Residue replacements in a minibinder designed against GMP synthase

The target is GMP synthase from a Cloacimonadota bacterium; the sequence may represent a single domain.

Target sequence: MLTDEFDWLELLGEWLRYFAKKHVPILGICFGHQIIAHAWGGKVLDNPNGIEVGTKQIDFRKEVKNDQLLKEYYPVINAQVSHVQSVITLPEDTIVLASSKQEPYQAFRIGENIWGLQFHPEFNADIIKKLIVSKDKKYPGKIDVDRLLAEVKETPESYSILRKFGEIVTSNS

Starting binder sequence: MDVEKAIKEVLDMAKKEDNDYGLIIDPRKIDGKKYFYIIFIDKDDGTKYIFRVDEKQNVKLLAKIN

Structure prediction before any mutation:
């Protein structure tokens, strides 16, 4: 009941912008990536390229070579992905760091310390297999379950991003 | 502070892996002590969890907002 009367997304956005000014690194994952984009003036809508789910190739842009979090992942990794919505309009002064075939904004940075990842570095192969099956049940006939399951791989490079972020947090003390 | 371990514990506590969700990891320093907040947001049912992680890796659920 306490949240029915308030737009907590707006309050969260104010919180994130306040602490961004204090040199605090911030990481948003999936819906968190979308919330960050929205908080800085971007726009989130349904992905015009449809549901993206499974193990997907993430292509990093050359700009990533100057990025303290993601520079070592150039030019490409695999990652686990599960989303229906996408950031359609990025905020001003956003640096695009990575894309996939279905998602032009798989990774971005705002300023020096605010990262958004549309993919899920915290997922393993077992989790994404479950999500592929679940999405097929929710959206019958919309995805090729057999093909997607056959393409699932472990994604240890994507997972290592979490450790790298932790190192950045620790060294900023 | 081990962000990987903390996220794993948050996901175990939330038990919403079949839903679309997002995470925001927000490190903070309060009175000389380091914390980070993990905000879990379930996109399908609107549930929000706010967790705080301390330097000893203790994860505490501070709020559940529906």
């Amino acid at each position: 009941m306490l949240t029915d009367e308030f737009d907590w997304l707006e309050l969260l956005g104010e919180w994130l912008r306040y602490f961004a000014k204090k040199h605090v690194p911030i990481l948003g994952i999936c819906f968190g990536h979308q919330i960050i984009a929205h908080a800085w003036g971007g726009k989130v809508l349904d992905n015009p390229n449809g549901i993206e789910v499974g193990t997907k190739q993430i292509d990093f842009r050359k700009e990533v070579k100057n990025d303290q979090l993601l520079k070592e992942y150039y030019p490409v990794i695999n990652a686990q992905v599960s989303h229906v919505q996408s950031v359609i309009t990025l905020p001003e002064d956003t640096i695009v760091l990575a894309s996939s075939k279905q998602e032009p904004y798989q990774a971005f940075r705002i300023g020096e310390n605010i990262w958004g990842l549309q993919f899920h570095p915290e997922f393993n192969a077992d989790i994404i297999k479950k999500l592929i099956v679940s999405k097929d049940k929710k959206y019958p006939g919309k995805i090729d379950v057999d093909r997607l399951l056959a393409e699932v791989k472990e994604t240890p490079e994507s997972y290592s991003i979490l450790r790298k972020f932790g190192e950045i947090v620790t060294s900023n003390s | 502070m081990d962000v990987e371990k903390a996220i794993k514990e948050v996901l175990d506590m939330a038990k919403k892996e079949d839903n679309d969700y997002g995470l925001i990891i927000d490190p903070r320093k309060i009175d000389g002590k380091k914390y980070f907040y993990i905000i879990f947001i379930d996109k399908d049912d609107g549930t929000k969890y706010i967790f705080r992680v301390d330097e000893k890796q203790n994860v505490k659920l501070l709020a559940k907002i529906n």

All structures and binding effects described here are computational predictions, not experimental measurements.

1. With the starting binder as the reference, the first mutant changes aspartate 18 to glycine and tyrosine 21 to phenylalanine. Predicted binding is greatly reduced. In the reference, binder loop residue Asp18 only grazes the target, while Tyr21, on the first strand, lies against target His120 and Phe123 and hydrogen-bonds to Glu122. Phenylalanine lacks the hydroxyl, and glycine may loosen the loop. Either could matter, but the mutant cannot be placed reliably on the target.

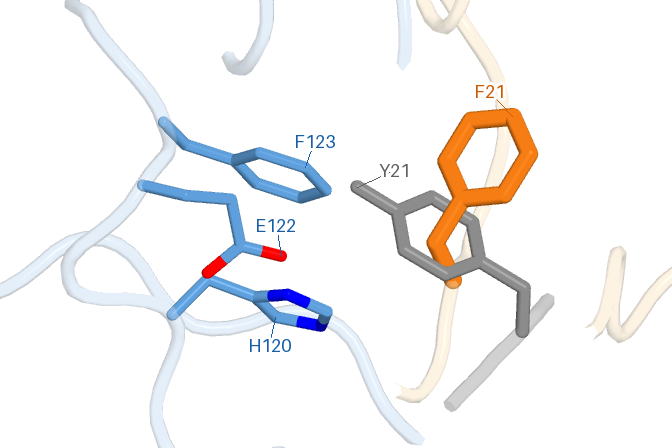
Tyrosine 21 to phenylalanine, with the old side chain in gray, the new one in orange, and target His120, Glu122 and Phe123 in blue. Only one of the repeated predictions is pictured each time, with dashes for its possible hydrogen bonds; the text counts only contacts that most of the models share.

2. Changing leucine 11 to glutamate, isoleucine 39 to methionine and lysine 43 to glutamate gives a much poorer predicted binder. No dependable complex emerges. Binder Leu11, in the helix, originally touches target Glu122, which a new carboxylate might repel. Binder Lys43 rests on target Phe31 and hydrogen-bonds to Gln34 and Gln85, contacts that glutamate may not reproduce. Binder Ile39 hardly reaches target Leu12.

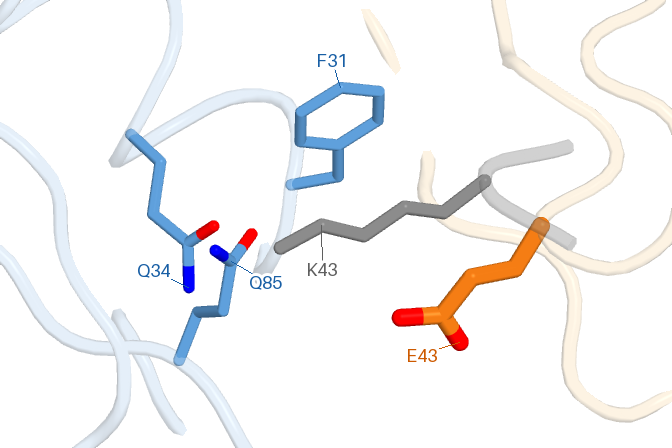
Lysine 43 to glutamate, superimposed on the reference pose, with target Phe31, Gln34 and Gln85.

3. Changing glutamate 4 to glutamine, proline 27 to tyrosine and lysine 29 to glutamate gives a better predicted binder, which becomes the reference. Unlike proline, binder Tyr27 has a backbone NH, and it forms a main-chain hydrogen bond with target Pro25, plausibly extending the strand pairing. It also contacts target Val169 and Thr170, while binder Phe36 settles against target Phe165 and Val169. Binder Gln4 adds a hydrogen bond to the backbone of target Tyr159; position 29 remains peripheral. The individual contributions are not separated.

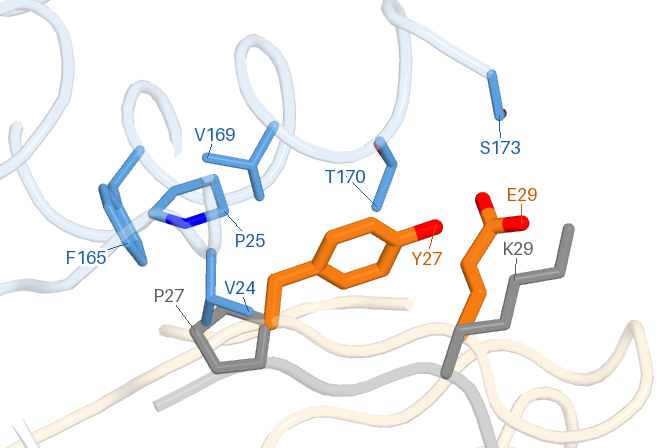
Proline 27 to tyrosine and lysine 29 to glutamate, with target Val24, Pro25, Phe165, Val169, Thr170 and Ser173.

4. This mutant combines tyrosine 21 to isoleucine, phenylalanine 36 to asparagine and lysine 48 to arginine. Predicted affinity decreases sharply. The binder adopts a different pose: its residue 21 leaves target His120, Glu122 and Phe123 for Phe19 and Val24, and its residue 36 leaves the target helix around Phe165 for Trp8, which binder residue 48 no longer contacts. Removing aromatic rings from separate patches may leave the original orientation poorly anchored.

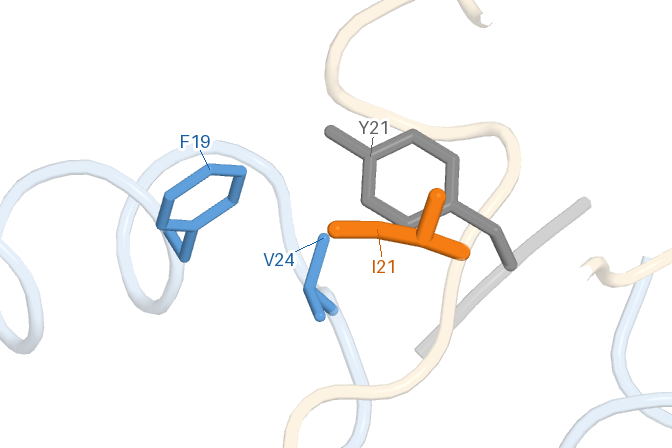
Tyrosine 21 to isoleucine, with the reference binder superimposed on the mutant's pose, beside target Phe19 and Val24.

5. The replacements are leucine 23 to glutamine and isoleucine 39 to valine. The mutant is predicted to bind far more weakly, and its placement is uncertain. In the reference, binder Leu23 pairs its backbone with target Ile29 and lies against Ile29 and Glu122. A polar amide probably suits this partly hydrophobic site poorly. Binder Ile39 has little target contact, although shortening it could disturb the binder's own fold.

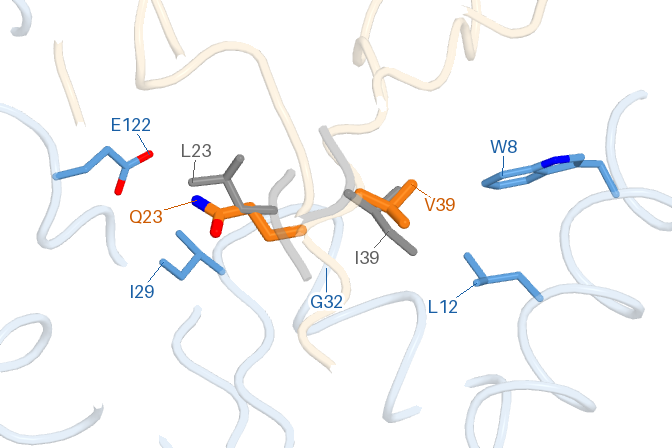
Leucine 23 to glutamine and isoleucine 39 to valine, superimposed on the reference pose, with target Trp8, Leu12, Ile29, Gly32 and Glu122.

6. Together, aspartate 18 to serine, isoleucine 25 to phenylalanine and tyrosine 27 to leucine are predicted to diminish binding severely. The binder shifts. Its Phe25 contacts target Leu16, Gly32 and Ile35, among others, rather than Phe165, and its Leu27 moves to target Trp8 and Phe31, giving up the backbone bond to Pro25. The larger ring at position 25 may not fit the original strand alignment, though losing the tyrosine could also drive the shift.

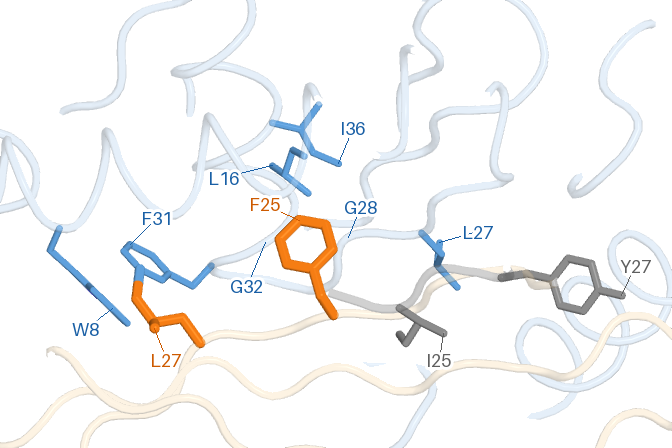
Isoleucine 25 to phenylalanine and tyrosine 27 to leucine, with target Trp8, Leu16, Leu27, Gly28, Phe31, Gly32 and Ile36.

7. With tyrosine 21 to tryptophan and leucine 23 to glutamine, predicted binding is strongly reduced. The model finds no convincing arrangement. Tryptophan is bulkier than tyrosine and may not preserve the hydrogen bond to target Glu122, while glutamine again removes a hydrophobic partner of target Ile29. The parallel with mutant 5 casts suspicion on binder Gln23, but neither mutant tests it alone.

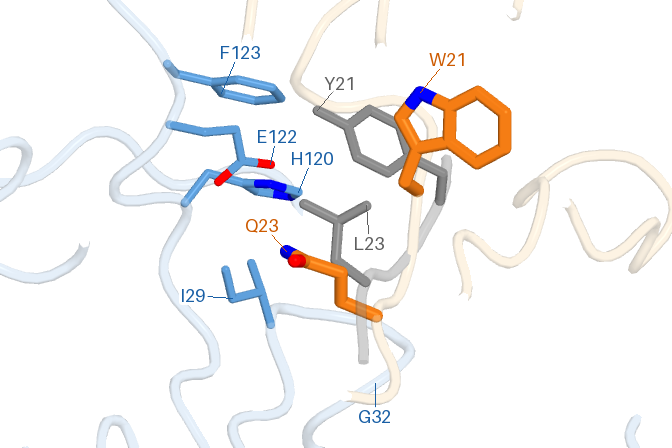
Tyrosine 21 to tryptophan and leucine 23 to glutamine, superimposed on the reference pose, with target Ile29, Gly32, His120, Glu122 and Phe123.

8. A mutant carrying isoleucine 7 to valine, glutamate 17 to glycine and lysine 48 to valine is a far poorer predicted binder. The contacts do not explain this. Binder Val7 still meets target Glu122 and Leu162, binder Val48 still meets target Trp8, and position 17 loses only a glancing contact with target Leu131. Greater loop flexibility from glycine is one possible cause.

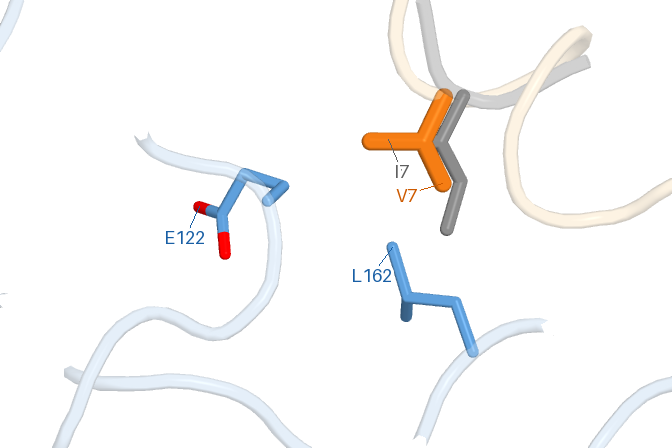
Isoleucine 7 to valine in mutant 8, with target Glu122 and Leu162.

9. Isoleucine 7 to valine is now made alone. Predicted affinity increases, and this mutant becomes the reference. The smaller helix residue keeps its contacts with target Glu122 and Leu162, and binder Lys43 loses its hydrogen bond to target Gln34, so the gain has no evident source in the contacts. The result does suggest that the loss in mutant 8 involves Gly17, Val48 or their combination with Val7.

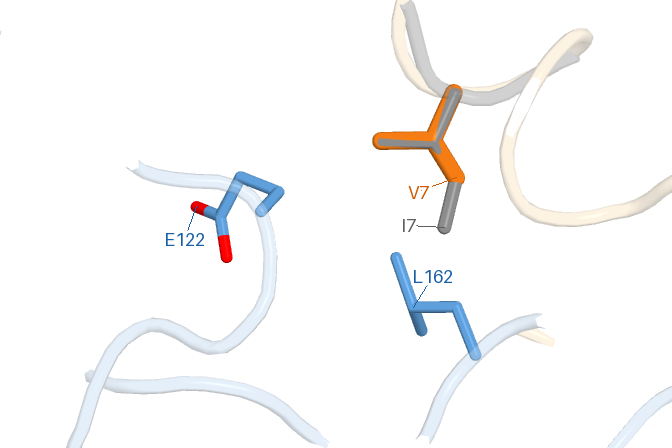
Isoleucine 7 to valine in mutant 9, with target Glu122 and Leu162.

10. Aspartate 26 to histidine, paired with alanine 63 to lysine, is predicted to boost binding. Both replacements pass into the reference. Binder His26 contacts target Val24 and Ile26 just as aspartate does, and a largely neutral ring may suit these nonpolar neighbors better than a carboxylate. Binder Lys63, on the fourth strand, makes no lasting target contact, but an indirect contribution is possible. Elsewhere, binder Glu29 settles against target Ser173, and binder Lys43 regains its bond to target Gln34.

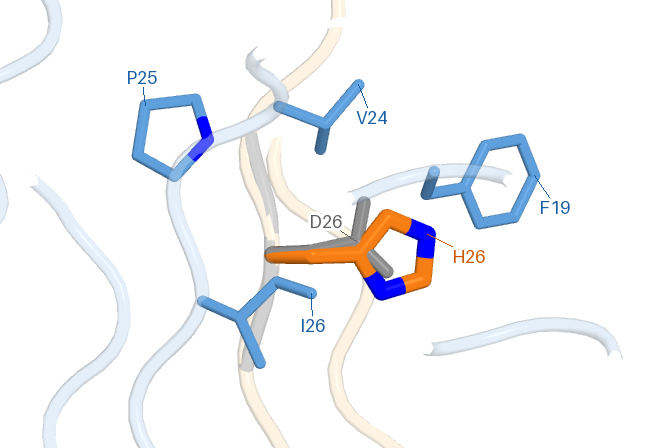
Aspartate 26 to histidine, with target Phe19, Val24, Pro25 and Ile26.

11. Changing lysine 34 to alanine leaves predicted binding essentially unchanged, and the reference is kept. Binder Lys34, on the second strand, only brushes target Thr170 and Ser173, and alanine reaches neither. Contacts of binder Tyr27 with target Pro25 and binder Glu29 with target Ser173 also loosen. The long side chain at this edge appears dispensable.

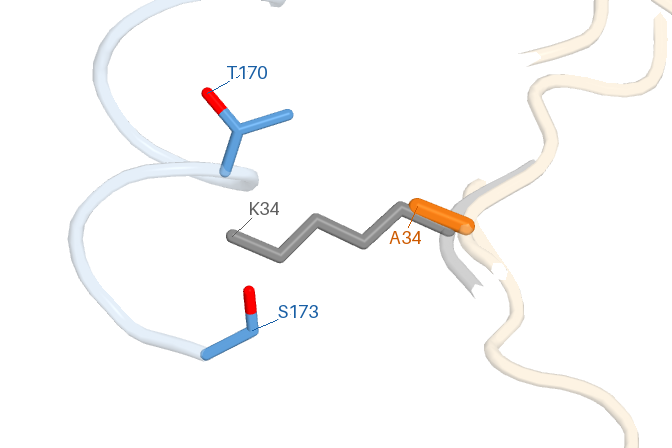
Lysine 34 to alanine, with target Thr170 and Ser173.

12. This mutant combines glutamine 4 to methionine, aspartate 20 to alanine and isoleucine 25 to tyrosine. It is predicted to bind much more weakly. Binder Met4 loses the hydrogen bond to the backbone of target Tyr159, and binder Ala20 loses the salt bridge to target Lys135. Binder Tyr25 maintains the strand pairing but brings a bulky, hydroxyl-bearing ring among target Leu27, Ile29 and Phe165. Any of these changes could contribute.

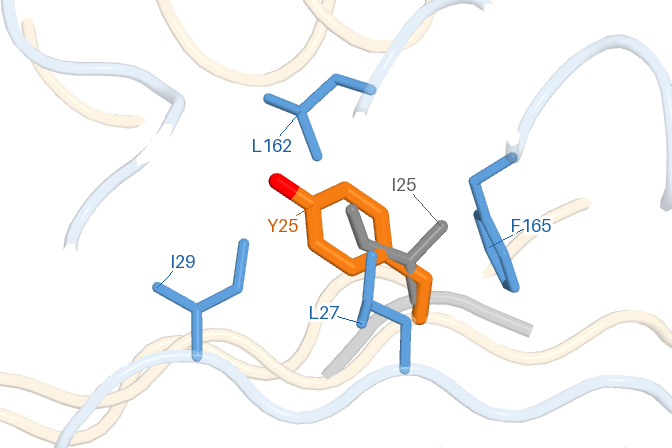
Isoleucine 25 to tyrosine, with target Leu27, Ile29, Leu162 and Phe165.

13. The replacements are lysine 15 to leucine, isoleucine 24 to valine and lysine 43 to valine. Predicted affinity stays about the same, and none is retained. Binder Val24 keeps target Leu16 but loses Leu12, Gly32 and Ile35. Binder Val43 stays on target Phe31 without the hydrogen bonds to Gln34 and Gln85, and position 15 is marginal throughout. The lost contacts may matter little, or be offset by gains such as a salt bridge from binder Asp20 to target Lys138.

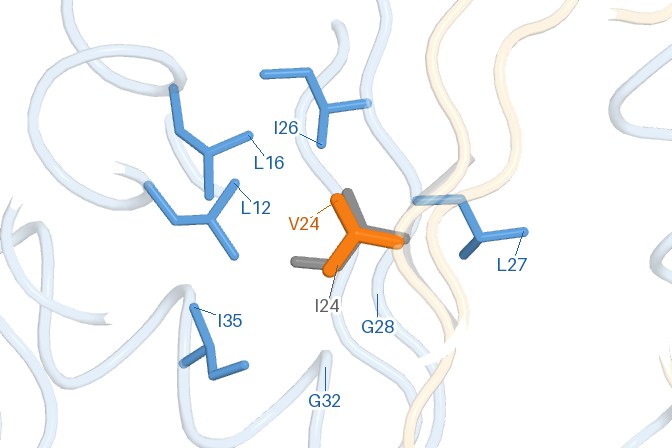
Isoleucine 24 to valine, with target Leu12, Leu16, Ile26, Leu27, Gly28, Gly32 and Ile35.

14. With asparagine 19 to lysine, predicted binding is effectively unchanged, so the reference stands. This binder loop position goes from no persistent contact to a faint one with target Leu131. Binder Asp20 gains a salt bridge to target Lys138 and binder Gln4 reaches target Leu162, showing that extra modelled contacts need not improve a design.

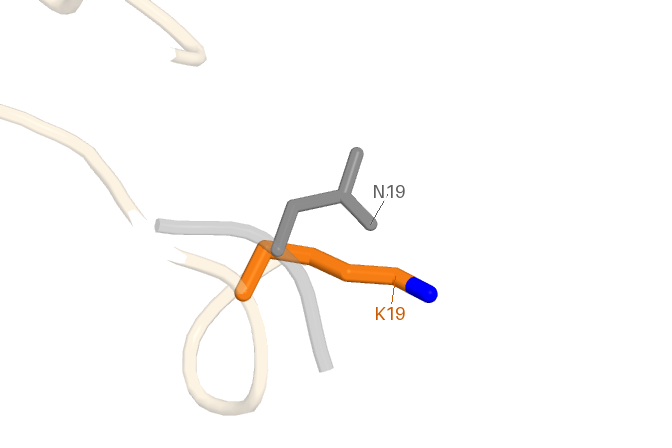
Asparagine 19 to lysine, with no target residue near enough to be drawn.

15. Arginine 28 to alanine yields a poorer predicted binder. Binder Arg28, on the first strand, lies across target Phe19 and Val24, whereas alanine reaches only Phe19. Its neighbors also adjust: binder His26 trades target Val24 for Phe19 and a hydrogen bond to Trp15, and binder Tyr27 loses packing against target Pro25 and Thr170. The length of arginine probably helps cover this nonpolar patch and seat the strand.

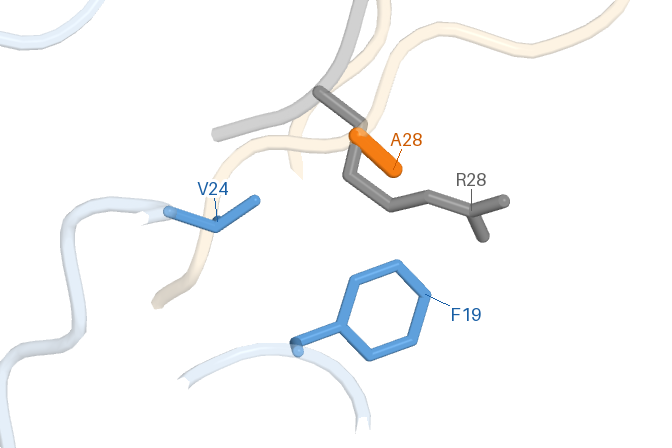
Arginine 28 to alanine, with target Phe19 and Val24.

16. When tyrosine 21 to arginine is combined with histidine 26 to arginine and isoleucine 41 to methionine, predicted affinity decreases. Binder Arg21 still lies against target His120 and Phe123 but, despite its complementary charge, does not keep the bond to Glu122. Binder Arg26 leaves target Val24 and Ile26 for Phe19. These losses may outweigh any benefit from binder Met41, which reaches target Ile35 as well as Trp8 and Phe31.

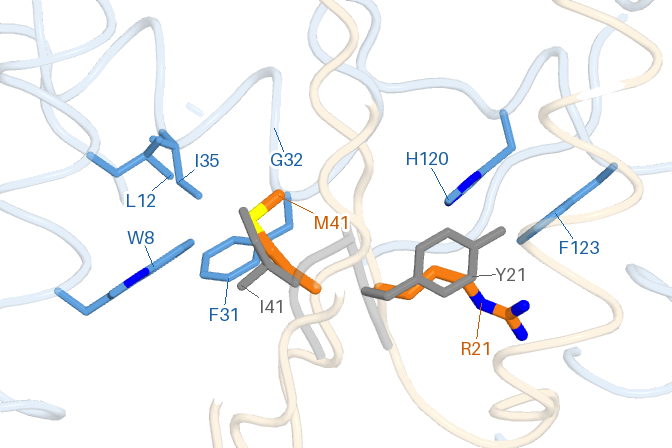
Tyrosine 21 to arginine and isoleucine 41 to methionine, with target Trp8, Leu12, Phe31, Gly32, Ile35, His120 and Phe123.

17. Valine 7 to tyrosine, together with phenylalanine 36 to tyrosine, is predicted to diminish binding. Binder Phe36 covers Phe165, Gly166, Val169 and Thr170 on a target helix, whereas Tyr36 has no stable contact, perhaps because its hydroxyl is poorly accommodated there. Binder Tyr7 keeps target Leu162 but loses Glu122, and its bulk may displace the binder helix, where Gln4 no longer bonds to target Tyr159.

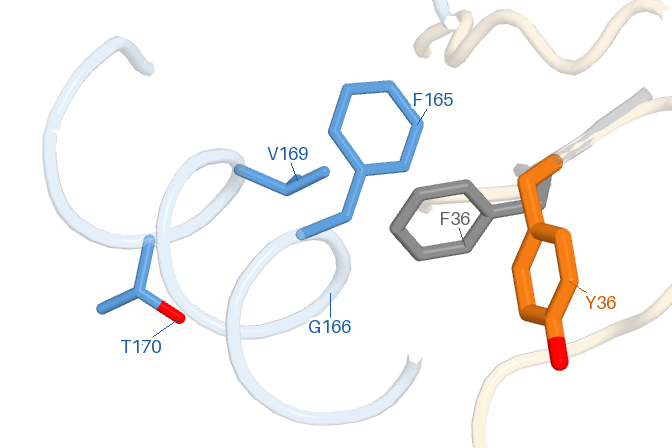
Phenylalanine 36 to tyrosine, with target Phe165, Gly166, Val169 and Thr170.

18. Changing glutamate 29 to isoleucine has no appreciable effect on predicted binding, and the reference is kept. Binder Glu29 touches and hydrogen-bonds to target Ser173, which isoleucine merely skims. This bond, at the very end of the target chain, probably contributes little.

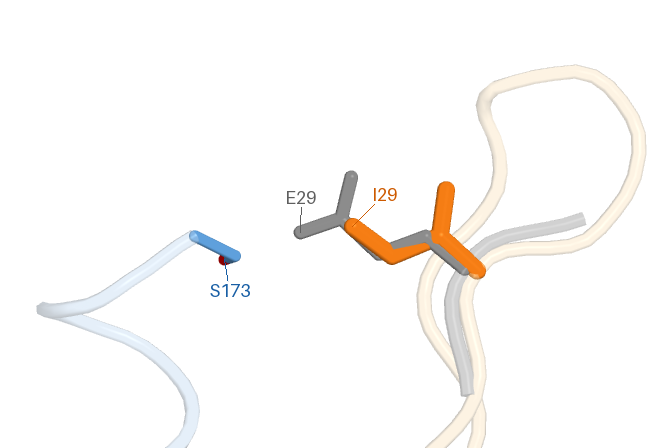
Glutamate 29 to isoleucine, with target Ser173.

The best design overall is mutant 10. It carries glutamate 4 to glutamine, isoleucine 7 to valine, aspartate 26 to histidine, proline 27 to tyrosine, lysine 29 to glutamate and alanine 63 to lysine. It is a far better predicted binder than the starting design, and its interface is modelled with confidence.

Final binder sequence: MDVQKAVKEVLDMAKKEDNDYGLIIHYREIDGKKYFYIIFIDKDDGTKYIFRVDEKQNVKLLKKIN

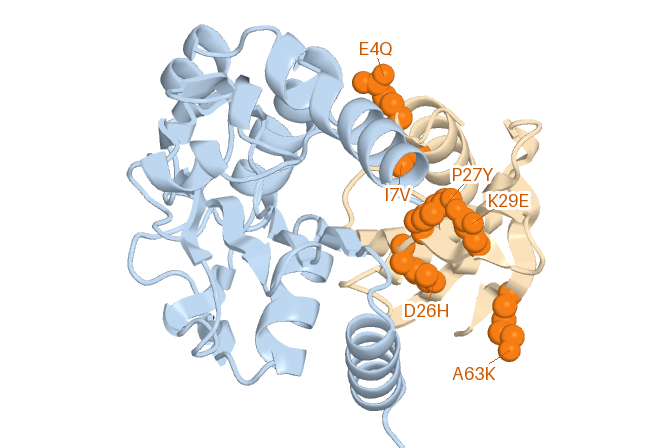
The final complex, with the target in pale blue, the binder in pale orange and the side chains that differ from the start as orange spheres.

Against this target, the predictions favor a binder strand whose positions 23, 25 and 27 pair through the backbone with target Ile29, Leu27 and Pro25. The preferred side chains are aliphatic at 23 and 25, with tyrosine rather than proline at 27. Along the same strand, they favor Tyr21, which combines ring contacts with a hydrogen bond to target Glu122; histidine at 26, beside target Val24 and Ile26; and the long Arg28 over target Phe19 and Val24.

Around that strand, the favored design places a small hydrophobic Val7 against target Leu162, the amide of Gln4 at the backbone of target Tyr159, and the nonpolar ring of Phe36 on the target helix from Phe165 to Thr170. Binder Ile41 covers target Trp8 and Phe31, and acidic binder loop residues meet target Lys130, Lys135 and Lys138, although none of these last contacts is tested alone. Binder positions 19, 29 and 34 tolerate the single replacements tried, and Leu15, Val24 and Val43 are tolerated together.

The predictions disfavor trimming binder Arg28 to alanine. They also argue against glutamine at 23, aromatic rings at 7 or 25, glutamate at 11, glycine at 17 or 18, polar groups at 36 and replacement of Tyr21, with less certainty because each occurs only alongside other replacements.